# Shaping a minibinder against ribosome-binding factor A

We start with a 72-residue minibinder whose two helices lie against the C-terminal helix of ribosome-binding factor A from Mesomycoplasma. Every structure and outcome here is a model's prediction, and none comes from an experiment.

Target: MSSISIRKKESHYHLILSQIFQEEFQHSDVIGLTITEVRLSNDGSHLKVYLSFEQREKKGLIAVDNAKAFIRRELAHRINARRVPELHFFIDEVAEYANKIENILQQIKEKENK

Starting binder: DDDDDRRRKRKALRAKMKRAKEILERIQKLQRKEKKRKGDEAEELKFDILFLAGLLAETVSEMKKISKELNQ

Co-folded model of the target and the binder:
């Protein structure tokens, strides 16, 4: 596939997966979930899905990963196709790093102000 | 194009994450030096640490702004 075709499919998958999480998926461990990026493999067979959670990202990721088959089935239904990519879910490490740095900055302020 | 805009924002976010890591490493190095010093030398290191913390806070603020835009 061309890079333009890949990026268009990525946008489409991003939108549909966001709708699935919003409309069809409720789990007590999934708090404030956002899809921050999707990346489709060059042959279209694998989709990496990067997630951000407001709380409990490790438990949230486990819950989403356990529901992988359900999410993939819903994706297939909404794109009306029999060939859908394998889904791979990851935490968005940029968001986690920002939170870690904020904690460190607070510690520095407390130390230098006594 | 909306897709191109999101890709540009993610690239910017990754660049700011790299800058933040570099600043944090510098702060940690200076903190180890500050622990081993006293008097005027320690005060100079304390000033340098606070200056870098300001740069780091600014970088994190920019990261959060971009992240919020991506999550909409």
């Amino acid at each position: 596939m061309s890079s333009i075709s890949i990026r268009k499919k990525e946008s489409h998958y991003h939108l549909i997966l966001s709708q699935i999480f919003q409309e069809e998926f409720q789990h007590s461990d999934v708090i404030g979930l956002t899809i921050t990026e999707v990346r489709l493999s060059n042959d279209g067979s694998h989709l990496k899905v990067y997630l951000s959670f407001e709380q409990r990202e490790k438990k949230g990721l486990i819950a989403v990963d356990n529901a992988k088959a359900f999410i993939r089935r819903e994706l297939a239904h909404r794109i009306n196709a029999r060939r859908v990519p394998e889904l791979h879910f990851f935490i968005d490490e940029v968001a986690e790093y920002a939170n870690k740095i904020e904690n460190i900055l607070q510690q520095i302020k407390e130390k230098e102000n006594k | 194009d909306d897709d191109d805009d999101r890709r540009r924002k993610r690239k910017a976010l990754r660049a700011k994450m790299k800058r933040a890591k570099e600043i944090l490493e510098r702060i940690q190095k200076l903190q180890r030096k500050e622990k081993k010093r006293k008097g005027d030398e320690a005060e100079e290191l304390k000033f340098d640490i606070l200056f870098l913390a300001g740069l780091l806070a600014e970088t994190v603020s920019e990261m959060k702004k971009i992240s919020k835009e991506l999550n909409q």

The binder's first helix sets Leu13, Met17, Leu24 and Ile27 along target Val94, Tyr97, Ile104 and Ile108. Its second helix brings Leu56, Val60 and Met63 against target Ala98, Ile101, Glu102 and Leu105, while binder Lys46 and Leu50 meet target Glu112. Binder Arg10 and Lys64 form salt bridges with target Glu37 and Glu102, respectively.

Each round makes swaps in the best binder so far, which we call the reference.

## Round 1

How is predicted binding affected by swapping lysine 21 to methionine, leucine 24 to tryptophan and methionine 63 to tyrosine? It goes down, and the reference stays.

Binder Leu24 and Met63 normally rest on target Ile104 and Ala98, while Lys21 grazes target Tyr97. The larger rings may crowd the interface, but the variant has no reliable pose to inspect.

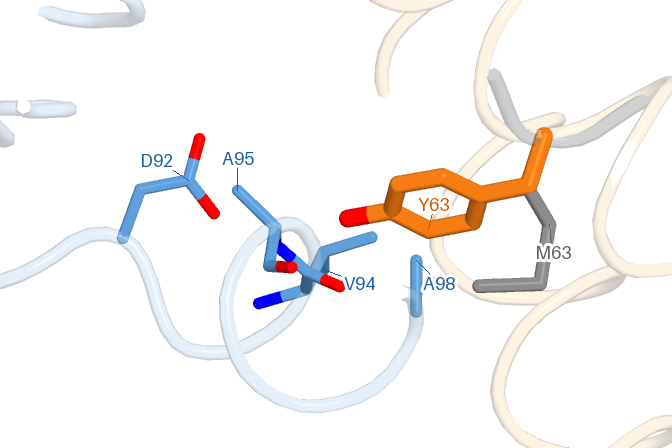
Methionine 63 to tyrosine, overlaid on the earlier pose, with the old side chain gray, the new one orange and target Asp92, Val94, Ala95 and Ala98 blue. Dashes in these pictures mark polar contacts in a single prediction; the text goes by what most predictions agree on, which may be fewer bonds.

## Round 2

Is binding preserved with valine 60 to isoleucine, serine 67 to asparagine and asparagine 71 to leucine? Preserved and improved, the model predicts, so this becomes the reference.

Ile60, one carbon larger, adds target Ala98 to its contacts. Where serine had no steady partner, Asn67 hydrogen-bonds to target Asp92 and touches target Val94. Position 71, in the binder's tail, goes from brushing target Thr36 to lying on the target's strand residues Glu37 and Tyr50, with a backbone hydrogen bond to target Arg39. The wider footprint probably helps, though no single swap can take the credit.

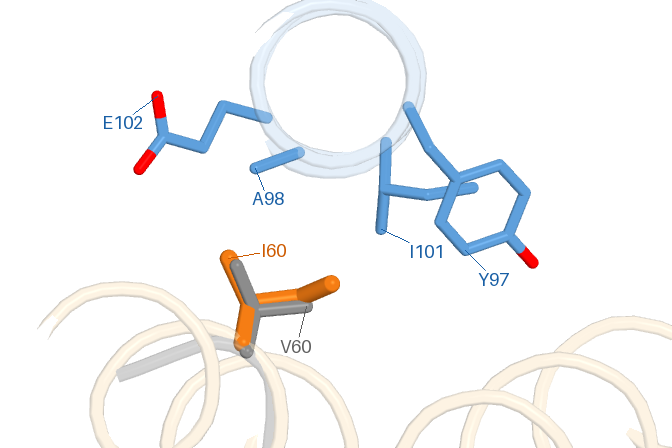
Valine 60 to isoleucine by target Tyr97, Ala98, Ile101 and Glu102, with the old binder overlaid on the new pose.

## Round 3

Do alanine 20 to serine and leucine 52 to asparagine improve predicted binding? Yes, and both carry forward.

Serine's hydroxyl turns a glancing contact with target Tyr97 into a hydrogen bond, a plausible source of the gain. Position 52 stays off the interface. Elsewhere, binder Ile49 reaches target Glu112, and binder Lys68 forms a salt bridge with target Glu37.

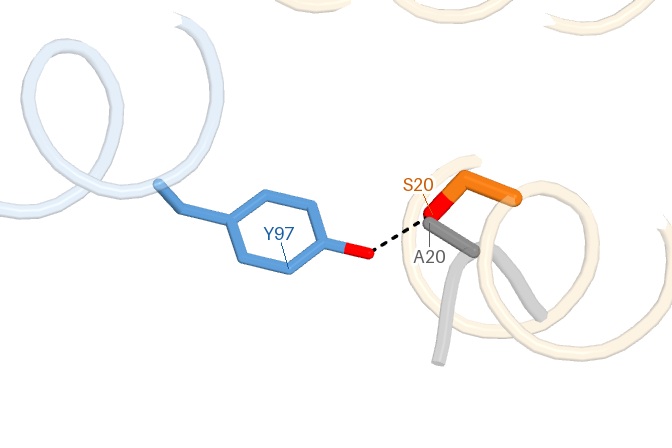
Alanine 20 to serine beside target Tyr97.

## Round 4

Up, down or flat: predicted binding after aspartate 40 to glutamate, glutamate 44 to arginine and lysine 46 to arginine? About flat, so we keep the reference.

Positions 40 and 44 have no lasting target partner. Arg46 trades lysine's hydrogen bond to the backbone of target Glu112 for a salt bridge, while binder Ile49 loses that same residue. These changes may cancel.

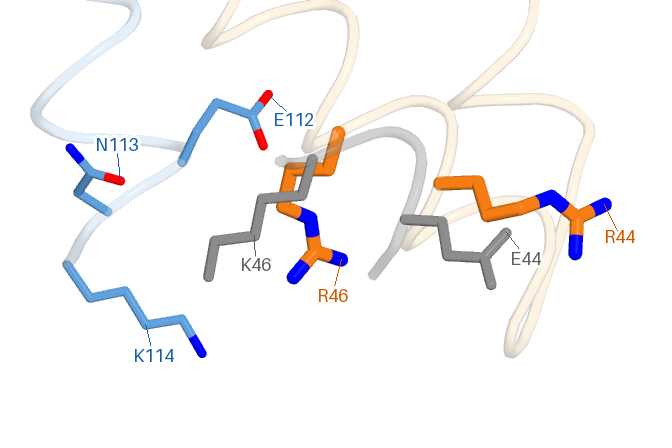
Lysine 46 to arginine and glutamate 44 to arginine, with target Glu112, Asn113 and Lys114.

## Round 5

Do methionine 17 to tyrosine and glycine 54 to aspartate hurt or help? They help predicted binding and join the reference.

Tyr17 spans target Val94 and Tyr97, where methionine by now touches only the latter. Asp54 just reaches the oppositely charged target Lys109. Either could contribute, even as binder Leu13 loosens from target Val94 and binder Lys68 loses its salt bridge.

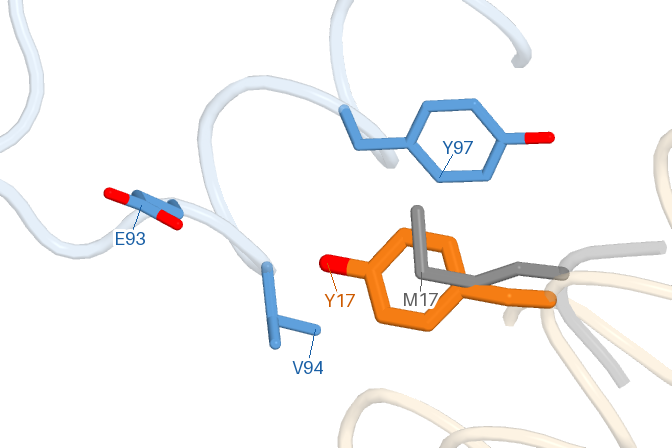
Methionine 17 to tyrosine near target Glu93, Val94 and Tyr97.

## Round 6

How do leucine 24 to methionine and leucine 71 to alanine change binding? They erode it severely in the prediction, and both are dropped.

Met24 keeps target Ile104 and adds target Ile101, but Ala71 loses all of leucine's strand contacts. The pose shifts, and binder Lys68 lets go too, although binder Arg10 and Leu13 regain their original partners. Alanine is probably too short to anchor the tail.

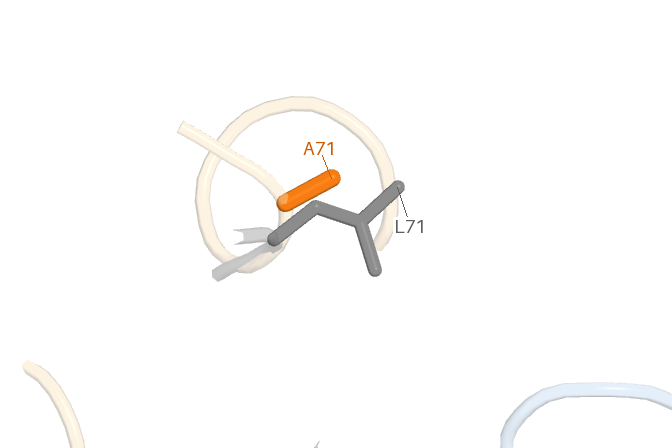
Leucine 71 to alanine, with the old binder overlaid on the new pose.

## Round 7

What happens to predicted affinity with isoleucine 23 to leucine and leucine 71 to lysine? It falls, and the reference stands.

Position 23 remains outside the interface. Lys71 retains leucine's contacts, adding a hydrogen bond to target Thr36 and a salt bridge with target Asp92, but binder Lys68 leaves the strands. Pulling a charge out of water may cost more than the new bonds repay.

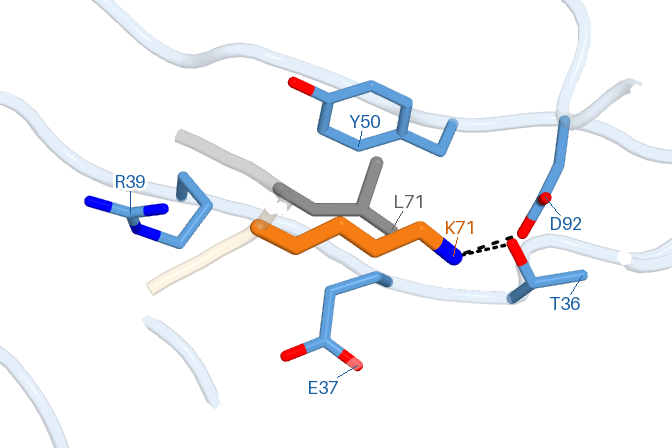
Leucine 71 to lysine among target Thr36, Glu37, Arg39, Tyr50 and Asp92.

## Round 8

Is binding preserved with leucine 56 to glutamate and leucine 71 to isoleucine? Essentially, yes, the model says, and the reference is unchanged.

Glu56 still lies against target Ile101 and Leu105, presumably through its methylene groups. Ile71, branched and nonpolar like leucine, keeps the strand contacts and also leans on target Arg39. Binder Lys68 regains its salt bridge.

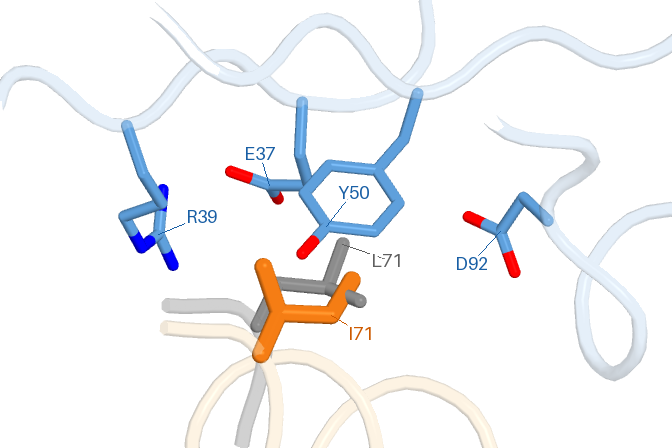
Leucine 71 to isoleucine with target Glu37, Arg39, Tyr50 and Asp92.

## Round 9

Do leucine 56 to phenylalanine and glutamine 72 to tyrosine improve binding? No, predicted binding is far worse, and neither is kept.

In the reference, Leu56 fits against target Ile101 and Leu105, and Gln72 skims target Arg39. A rigid ring may not fit at 56, but the variant cannot be placed confidently, so the cause stays open.

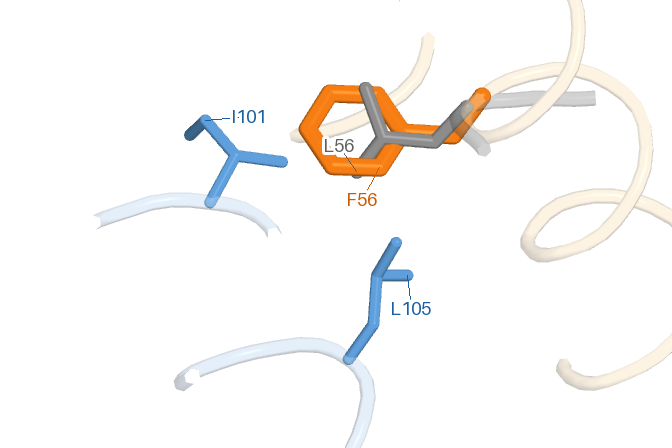
Leucine 56 to phenylalanine, overlaid on the earlier pose by target Ile101 and Leu105.

## Round 10

Up, down or flat after lysine 46 to histidine and isoleucine 49 to valine? Predicted binding is roughly flat, and the reference holds.

His46 hydrogen-bonds to target Glu112 without lysine's packing. The shorter Val49 leaves that residue and only grazes target Ile108. Binder Ile27 loses its packing, while binder Glu34 escapes the like charge of target Glu112, perhaps offsetting the losses.

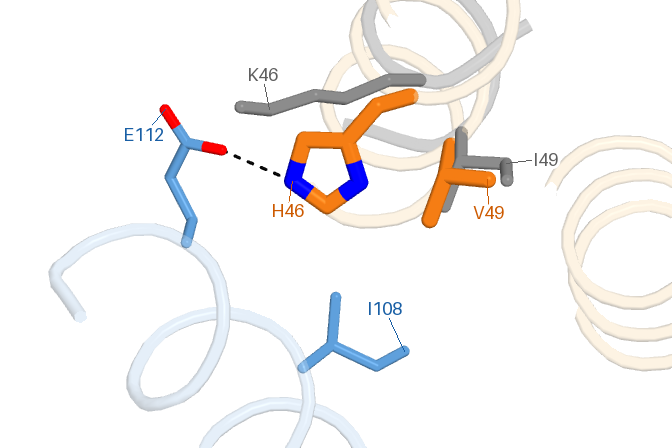
Lysine 46 to histidine and isoleucine 49 to valine near target Ile108 and Glu112.

## Round 11

Do serine 20 to tryptophan and glutamine 72 to leucine hurt or help? They hurt predicted binding badly and are discarded.

Tryptophan removes the hydroxyl that bonds to target Tyr97 and demands much more room, while Leu72 replaces a polar residue at the edge of target Arg39. Crowding at 20 is plausible, but no dependable pose emerges to confirm it.

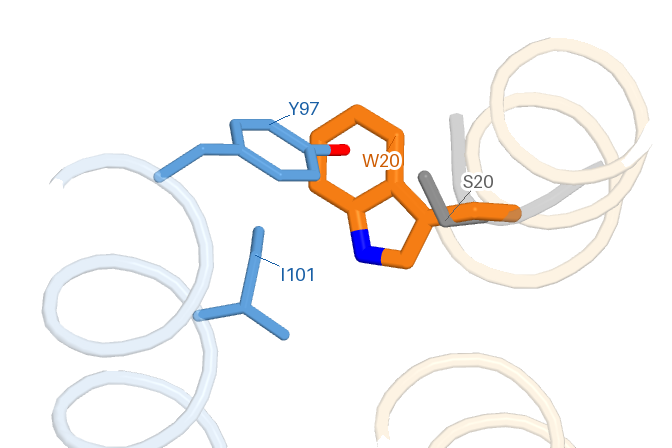
Serine 20 to tryptophan, overlaid on the earlier pose by target Tyr97 and Ile101.

## Round 12

What do leucine 13 to tryptophan and isoleucine 60 to leucine do to predicted binding? They weaken it greatly, so the reference remains.

Trp13 settles on target Val94, which leucine hardly reaches. Leu60 meets the same target residues as isoleucine: Tyr97, Ala98, Ile101 and Glu102. The contacts do not explain this loss.

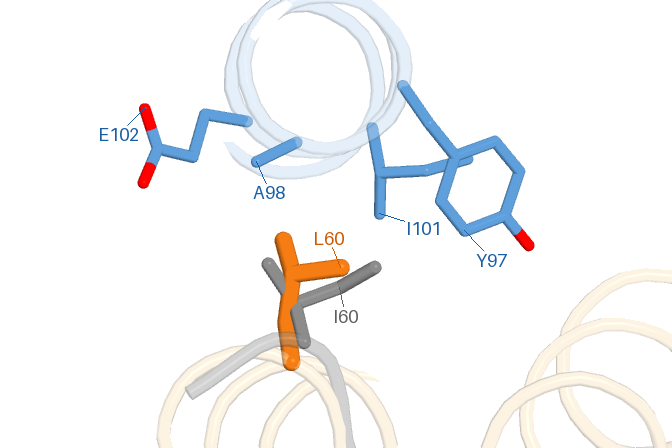
Isoleucine 60 to leucine against target Tyr97, Ala98, Ile101 and Glu102.

## Round 13

How does computed affinity respond to tyrosine 17 to asparagine, lysine 46 to arginine and leucine 71 to arginine? It goes down, and none carries forward.

Asn17 gives up the ring's packing on target Val94 and Tyr97, and Arg46 scarcely reaches target Glu112. Arg71 adds salt bridges with target Glu37 and Asp92, but binder Ile49 and Lys68 lose packing. The new charge pairs apparently cannot cover the losses.

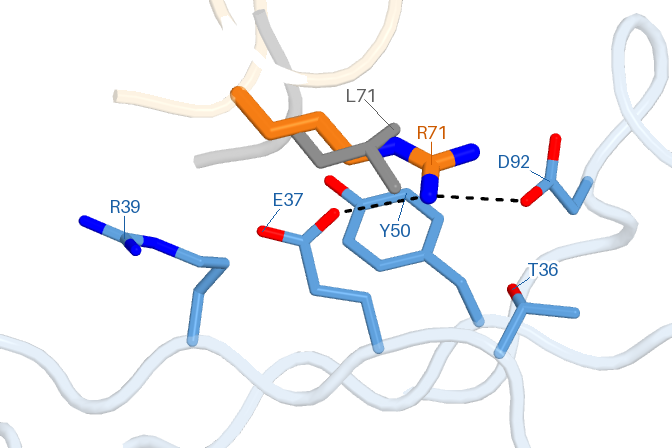
Leucine 71 to arginine among target Thr36, Glu37, Arg39, Tyr50 and Asp92.

## Round 14

Is binding preserved with aspartate 1 to serine, arginine 10 to glutamate and arginine 32 to alanine? It is predicted to improve, giving a new reference.

None of these positions holds the target steadily before or after, since Arg10's original salt bridge has already gone. The contacts offer no explanation, though less repulsion within the very basic first helix might matter.

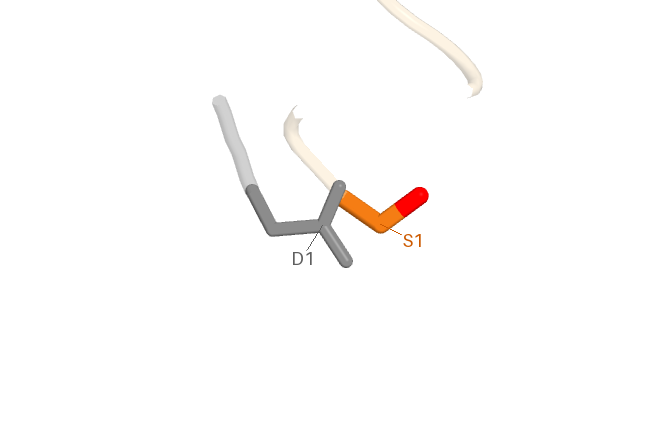
Aspartate 1 to serine in the binder.

## Round 15

Up, down or flat with glutamine 28 to tyrosine and lysine 46 to arginine? Modelled binding is about flat, and we keep the reference.

Tyr28 gains only a faint touch on target Ile104. Arg46 stays against target Glu112 but lacks lysine's hydrogen bond, which suggests that bond is dispensable.

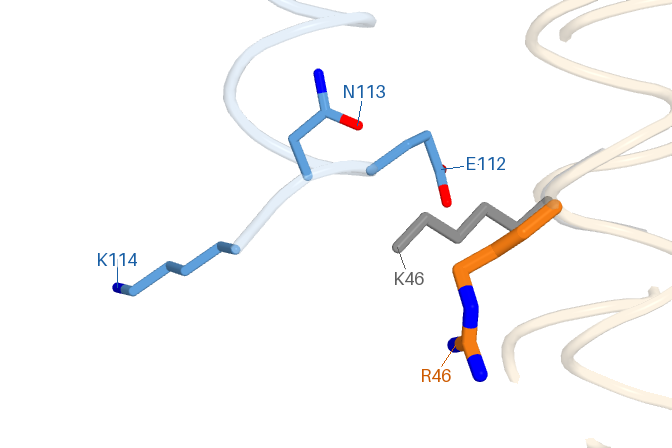
Lysine 46 to arginine near target Glu112, Asn113 and Lys114.

## Round 16

Do lysine 46 to tyrosine, lysine 68 to asparagine and leucine 71 to methionine hurt or help? They hurt predicted binding and are left behind.

Tyr46 reproduces lysine's contacts. Asn68 hydrogen-bonds to target Arg39 but leaves target Glu37, and Met71 lies on the strands without leucine's backbone hydrogen bond. Binder Ile27 and Ile49 also disengage, so the loss may come from both ends of the interface.

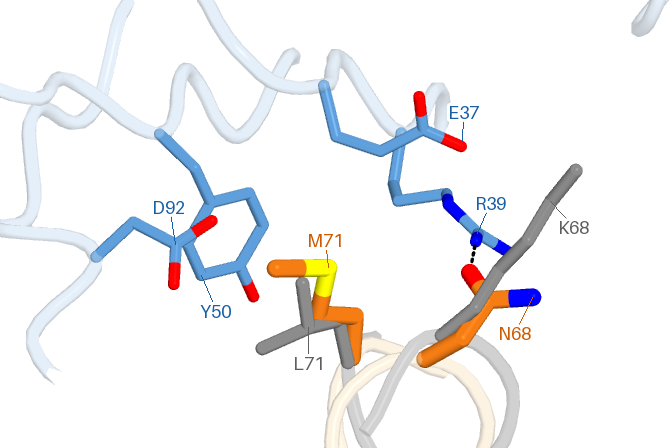
Leucine 71 to methionine and lysine 68 to asparagine with target Glu37, Arg39, Tyr50 and Asp92.

## Round 17

Do isoleucine 49 to valine, leucine 56 to lysine and lysine 68 to arginine improve binding? No, the prediction is far worse, and the reference stays.

These swaps alter the partners of target Glu112, Ile101, Leu105, Glu37 and Arg39, and no trustworthy pose results. Lysine may suit the nonpolar patch facing 56 poorly, but glutamate is tolerated there, so simply being charged cannot be the explanation.

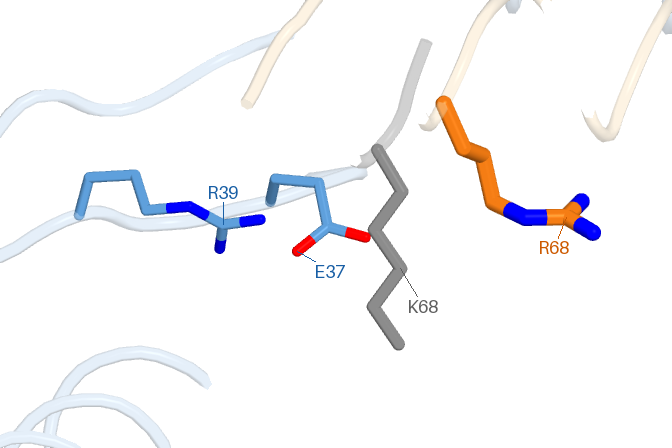
Lysine 68 to arginine, overlaid on the earlier pose by target Glu37 and Arg39.

## What the target wants

The best design comes from round 14 and also carries the swaps of rounds 2, 3 and 5. It is predicted to bind far better than the start, with a confidently modelled interface.

Final binder: SDDDDRRRKEKALRAKYKRSKEILERIQKLQAKEKKRKGDEAEELKFDILFNADLLAETISEMKKINKELLQ

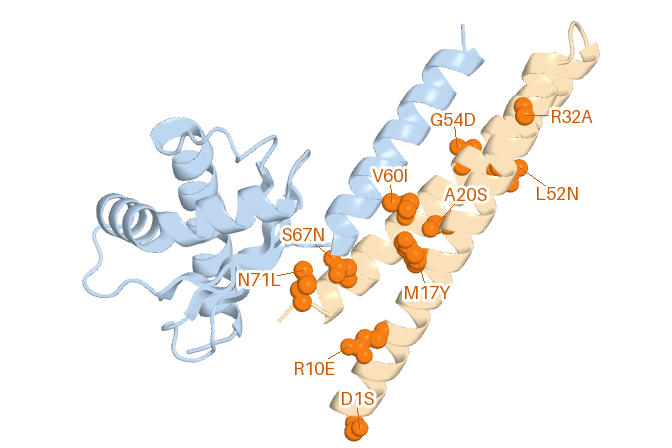
The final complex, with the target pale blue, the binder pale orange and side chains that differ from the start as orange spheres.

The predictions favor an aliphatic core, binder Leu24, Ile27, Leu56 and Ile60, along the target helix's Ile101, Ile104, Leu105 and Ile108. Around target Tyr97, they favor an aromatic ring at binder position 17 and a small hydroxyl side chain at 20. Binder Lys64 and Asn67 supply polar partners for target Glu102 and Asp92. On the target's strands, the preferred arrangement is binder Lys68 with a branched nonpolar residue at 71, whereas position 46, at the other end, appears tolerant.

Because the swaps come in groups, the warnings are inferences. The predictions argue against large rings at binder positions 13, 20, 24, 56 and 63, lysine at 56, leucine at 60, replacing Gln72, and a tiny or positively charged residue at 71, even one that adds salt bridges.